Engineer: The target is the bacterial tRNA threonylcarbamoyladenosine biosynthesis protein TsaE: MKMTYTQKDLPEMAEKILKNVKSKVILFKGSMGVGKTTLIKELANHLGSQDTASSPTFAIVNEYEIPDDLIYHFDFYRIKDIQEALDLGVEDYLYSGHFVFIEWPEKIESLLPEDAVELYIRMGMDGTRTLTIDI

The starting design is a 77-residue minibinder: DEDEAFRALERLLDRLEELADELDPEEFEEALAKFYERMRAQLRRSGGGAQSERIRAAFRRALRLQRRVRRRYRRSQ

A model of the two together, with the target as the first chain:
């Protein structure tokens, strides 16, 4: 699945993403500032979160409550190696059955579930973004 | 000593729990970030090792405290 978008398209895109993903574990790949957290905010809103989502770059994880479920939002930018993630018990969250949204998943590659959905965001030359999902 | 260092982290969580009834979500997130930085620094010095379960429990407790702050804040809105 491939979509080109601007900020105004985010609500429609969030709906399409949630209708088409086959796993609740979603990996957000892309350069810093490309819009990963902005997309995660929109996805959390569509799932019914009343909390304001923000990147947990310093806190490692945020938890958002939604109707009958949870979202664990991880940002691994600041971890130094995979042993830190193992020591925190990140696998418990990956296999919890709740939504898990991960920024910088490359930092924990070998821990990731095989069925996790990979989502790539790239900046275009004209300020648009292109999202690619391996479904 | 490593056991003493982890006890210090647990005492910091005790103080965060006291603050969970007073701080708004943004203030509490700042306090949590300091806790997580100290926890990560300790992990880099000594790893999890024998303290792994204490670390995982501390991480789970920090998440429960954040949830409590957000629930209280939502009720006050």

Where do they meet?

Analyst: Binder helices 2 and 3 cover a hydrophobic patch that includes target I60, V61, L88 and Y93. Target acids flank it, with E84 and D87 on one side and D51, E63 and E65 on the other. Nothing here is measured; every structure and binding effect is a model's prediction.

Engineer: Is the binder's R56K variant predicted to bind worse?

Analyst: No, about equally. On helix 3, arginine hydrogen-bonds to the target's L86 backbone and rests against its G89. Lysine keeps only the G89 contact, while binder E29 gains a hydrogen bond to target S54. The backbone bond looks dispensable or compensated. The starting design remains the parent, our best so far.

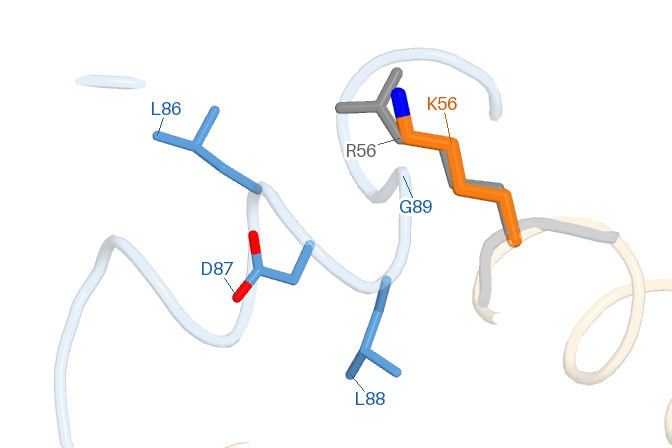
R56K beside target L86, D87, L88 and G89, with the old side chain gray, the new one orange and target residues blue. Only one of the repeated predictions is pictured each time, with dashes for its possible hydrogen bonds; the text follows the consensus of the predictions, so the two can differ.

Engineer: Give a predicted verdict on M39L: tighter, looser or the same?

Analyst: The same, so it isn't kept. Either hydrophobic side chain reaches from helix 2 to target L88. The backbone hydrogen bond from binder G48 to target D87 disappears without evident net cost.

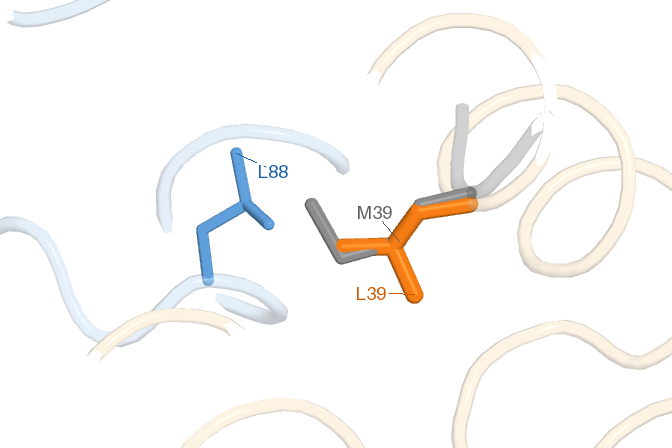
M39L with target L88.

Engineer: What's the expected effect of R70G on binding?

Analyst: Negative. This helix 3 arginine lies against target D51 and Y64 and hydrogen-bonds to the target's E63 backbone. With glycine, the model finds no reliable placement. Losing the side chain probably removes an anchor, and glycine may also weaken the helix. R70 stays.

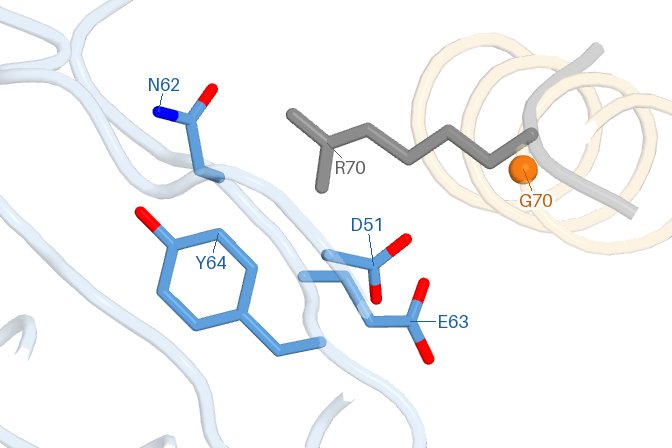
R70G near target D51, N62, E63 and Y64.

Engineer: Does the model expect E29Q to bind worse?

Analyst: No, about equally. The glutamate on helix 2 only grazes target S54, S55 and N62. Glutamine makes a hydrogen bond to that N62, apparently worth little, and the parent is unchanged.

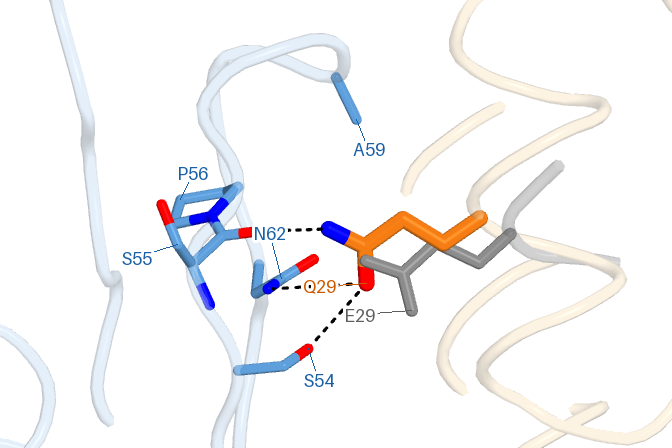
E29Q beside target S54, S55, P56, A59 and N62.

Engineer: What's the predicted verdict on Y36S?

Analyst: Looser. The helix 2 tyrosine sits against target A59. Serine keeps that contact and adds a hydrogen bond to its backbone, but binder R44 loses its packing with target K80, and binder G48 its bond to target D87. The ring may help seat the helix, so we keep it.

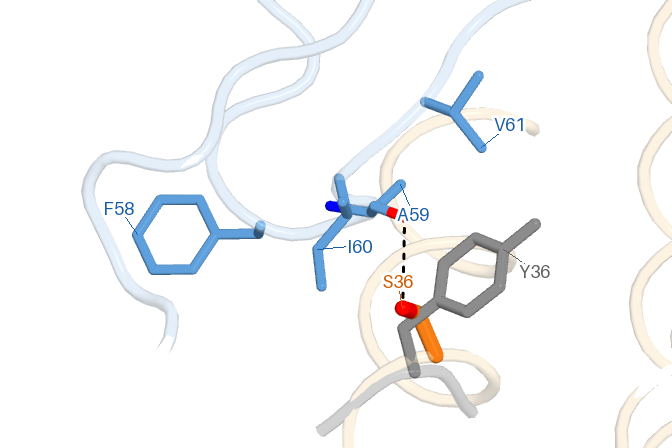
Y36S with target F58, A59, I60 and V61.

Engineer: And the modelled effect of S52R?

Analyst: Positive. Serine on helix 3 hardly reaches target D87, whereas arginine forms a salt bridge with it. Binder R56 also gains a salt bridge to target E91. A long, positive side chain seems well matched to this acidic edge. This variant becomes the parent.

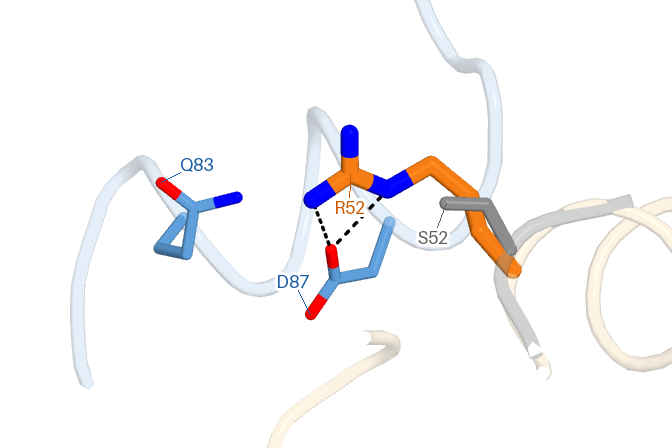
S52R near target Q83 and D87.

Engineer: Is R67M predicted to bind worse than that parent?

Analyst: Yes, worse, so it is dropped. Arginine on helix 3 pairs with target E63 and leans on target E65. Methionine touches both, plus target Y64, but cannot form the salt bridge. Binder G48's bond to target D87 also goes. Nonpolar contact appears to be a poor substitute for charge here.

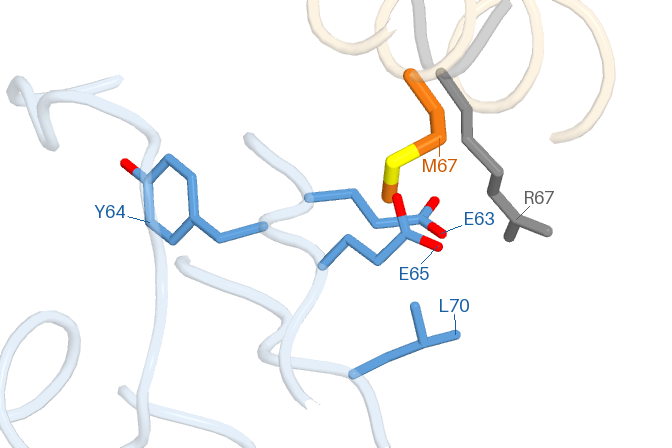
R67M with target E63, Y64, E65 and L70.

Engineer: Tighter, looser or the same for G49E, in the model?

Analyst: Much looser, and we keep glycine. Neither residue makes lasting target contact from this loop, yet the interface rearranges. Binder L32 gains contact with target A59, and binder Y36 with target E84 and L88. Meanwhile, binder R40, R44 and G48 lose their respective interactions with target I60, E84 and D87. Perhaps the loop needs glycine's flexibility, or an extra acid is unwelcome near this acidic surface.

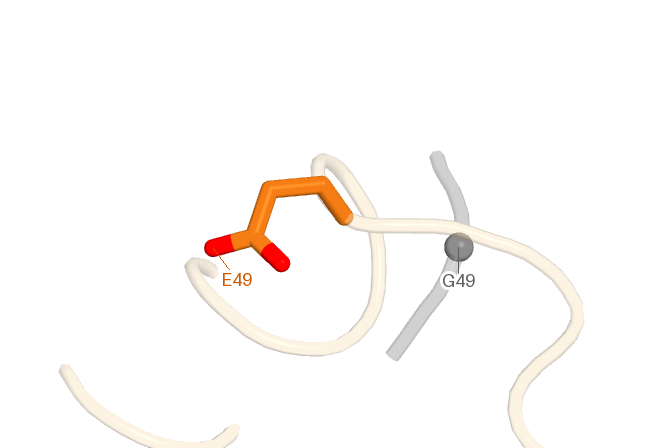
G49E, with the old binder laid onto the new pose and no target residue close enough to draw.

Engineer: What effect is predicted for Y36A?

Analyst: Strongly negative, so Y36 stays. Tyrosine packs against target A59, while alanine only brushes it and target F58. Binder R40 gains a bond to the target's F58 backbone, but binder G48 loses its bond to target D87. Together with the serine result, this suggests the position needs bulk.

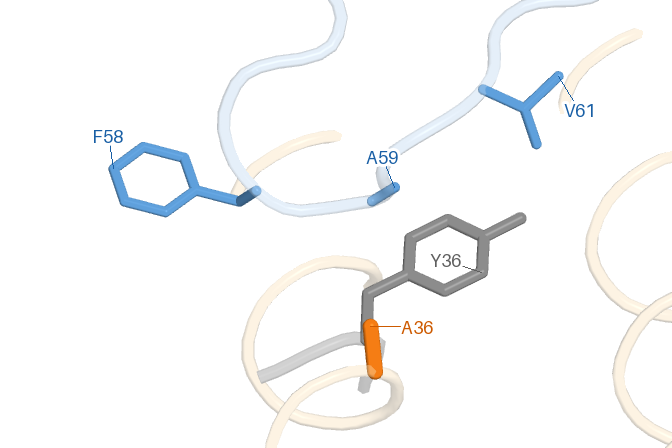
Y36A beside target F58, A59 and V61.

Engineer: Is L63M expected to bind worse?

Analyst: Yes, worse, and it isn't kept. Both side chains reach from helix 3 to target V61 and Y93, and binder R67 even adds packing against target E63. The contacts don't explain the loss, though methionine's greater flexibility could be a cost.

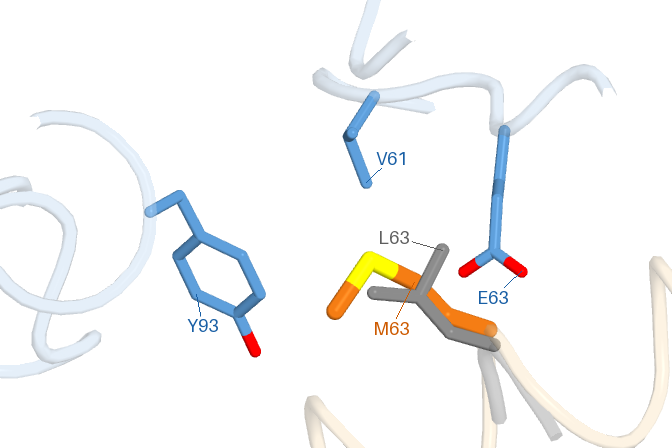
L63M with target V61, E63 and Y93.

Engineer: What's the model's verdict on L63I?

Analyst: Tighter. Isoleucine preserves leucine's contacts with target V61 and Y93 and also meets target E63. Leucine, methionine and isoleucine are all hydrophobic, so shape probably decides this, with branching near the backbone fitting best. L63I joins S52R in the parent.

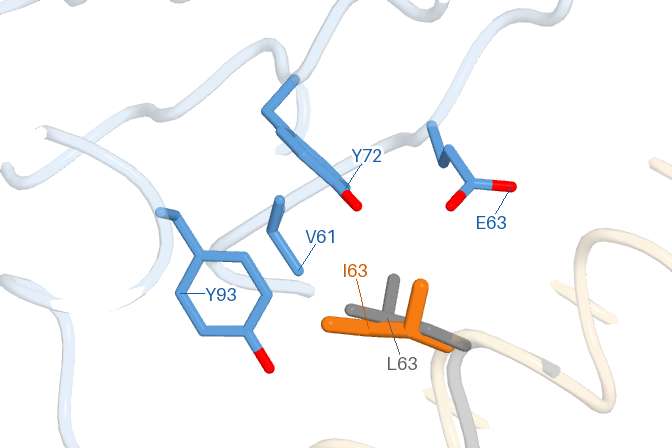
L63I with target V61, E63, Y72 and Y93.

Engineer: The predicted effect of E29Y?

Analyst: Negative. In this parent, the glutamate hydrogen-bonds to target S54 and N62, while tyrosine finds no stable partner. Binder Q66 shifts from target N62 to the target's V61 backbone, and binder Y36 loses target I60. Since glutamine is tolerated, the ring's bulk is a likelier problem than the lost charge. E29 stays.

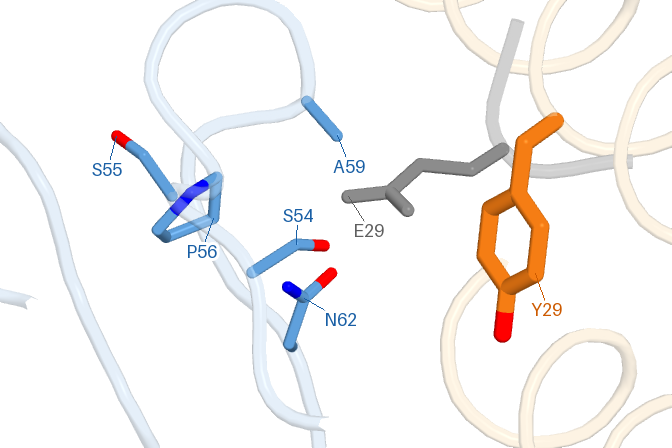
E29Y near target S54, S55, P56, A59 and N62.

Engineer: Is the R40L variant going to bind worse, by the prediction?

Analyst: No, better. Arginine on helix 2 hydrogen-bonds to the target's F58 backbone and lies against its I60. Leucine keeps only the I60 contact, which binder F59 now shares. Binder E29 trades its hydrogen bonds for contact with target P56. Leucine plausibly suits this hydrophobic spot, and it removes a positive charge that sits near target R78 in the starting design. R40L enters the parent.

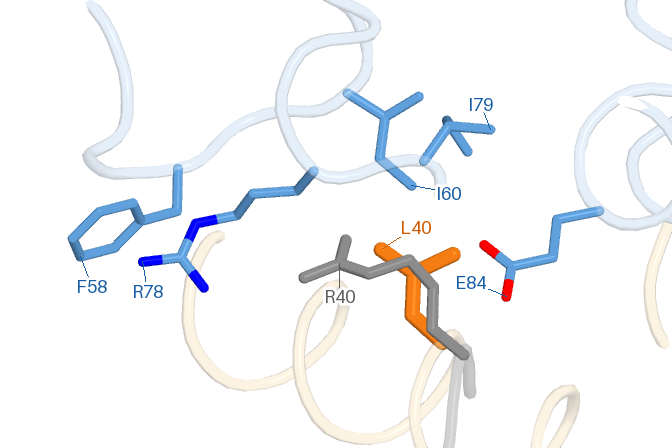
R40L with target F58, I60, R78, I79 and E84.

Engineer: Tighter, looser or the same predicted binding for A33V?

Analyst: The same. In this parent, the helix 2 alanine just skims target P56, and valine settles against target F58 and A59. But binder E29 loses target P56, and binder Q66 its bond to the target's E63 backbone. The changes may cancel, and A33 stays.

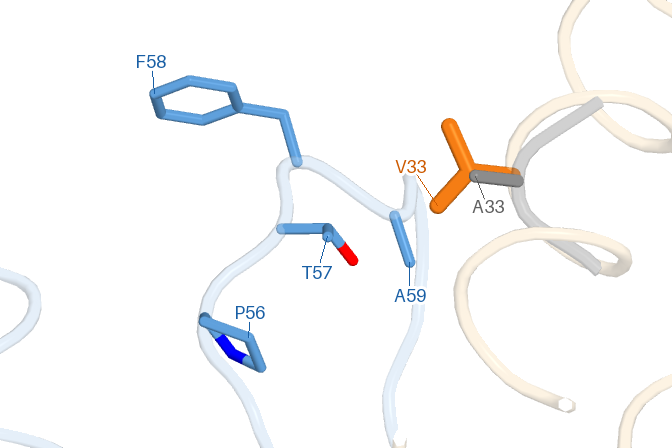
A33V beside target P56, T57, F58 and A59.

Engineer: What's the computed effect of R74M?

Analyst: Negative, so it is dropped. Near the end of helix 3, arginine touches target Q50 and forms salt bridges with target D51 and E65. Methionine retains only Q50. The same binder E29 and Q66 contacts vanish as in the neutral A33V variant, so the missing salt bridges are the likelier cause.

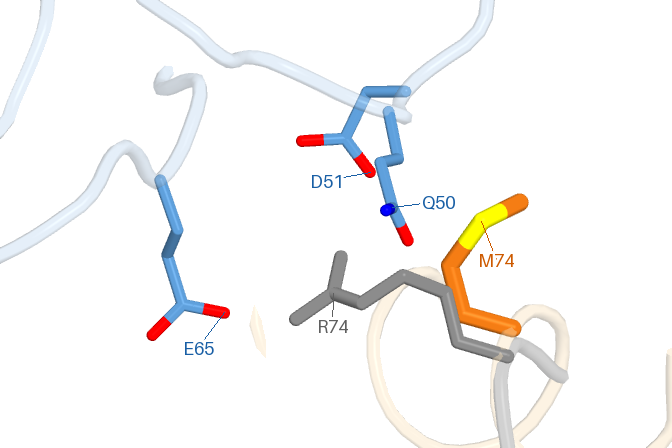
R74M with target Q50, D51 and E65.

Engineer: Is R60K predicted to bind worse?

Analyst: No, about equally. Arginine on helix 3 only grazes target Y93, and lysine does the same with target D92 and Y93. The charge is conserved and neither engages much, so the parent stands.

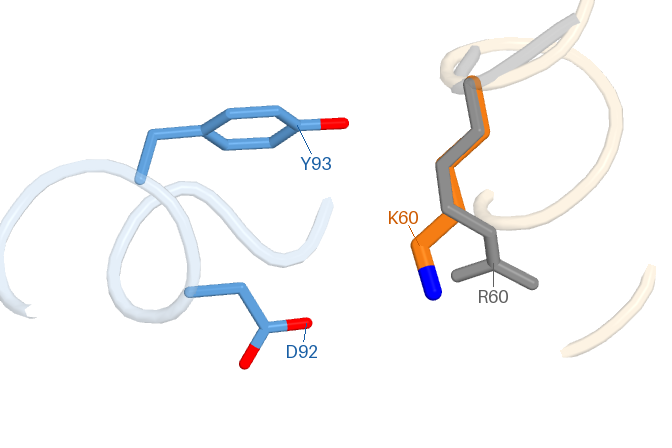
R60K near target D92 and Y93.

Engineer: And the predicted verdict on R67Y?

Analyst: Much looser, so R67 stays. Tyrosine keeps arginine's contact with target E65 and hydrogen-bonds to it, but the salt bridge to target E63 is gone. Binder R70 gains a bond to target S54, while binder E29, Y36 and Q66 each lose contact. Methionine and tyrosine both lack the charge, and the rigid ring may further disturb the fit.

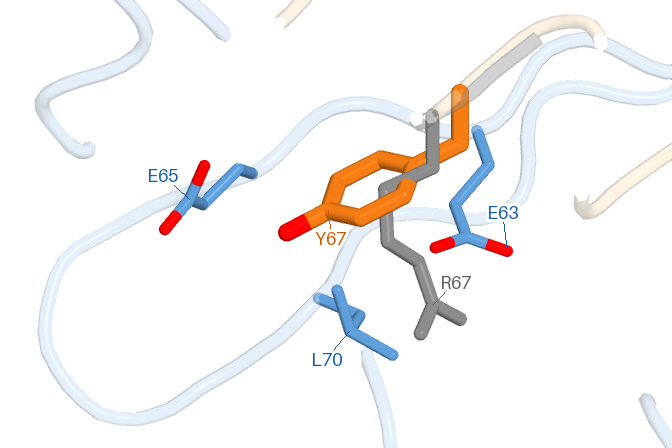
R67Y with target E63, E65 and L70.

Engineer: Which design is best overall?

Analyst: R40L/S52R/L63I, which is predicted to bind far better than the start, with a confidently modelled interface: DEDEAFRALERLLDRLEELADELDPEEFEEALAKFYERMLAQLRRSGGGAQRERIRAAFRRAIRLQRRVRRRYRRSQ

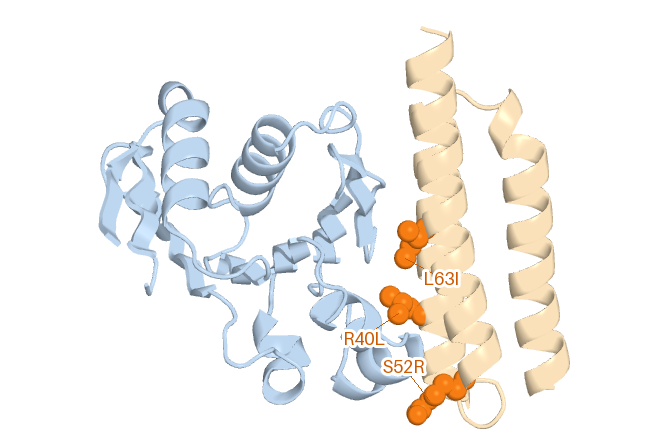
The final complex, with the target pale blue, the binder pale orange and side chains that differ from the start as orange spheres.

Engineer: So what does this target want from a binder?

Analyst: The predictions favor a well-fitted hydrophobic center with arginines facing the acids around it. In the center, they prefer binder L40 against target I60, I63 against target V61 and Y93, and a bulky Y36 over target A59. Binder F59 spans that patch, though no variant tests it, and position 39 accepts methionine or leucine.

At the edges, they favor binder R52 for target D87, R67 for target E63, R74 for target D51 and E65, and R70 along the target's E63 backbone. They weigh against stripping those arginines, shrinking Y36, and putting tyrosine at binder position 29, glutamate at loop position 49 or methionine at 63. Extra contact alone is a poor guide, because the side chain's shape and charge have to suit the surface it faces.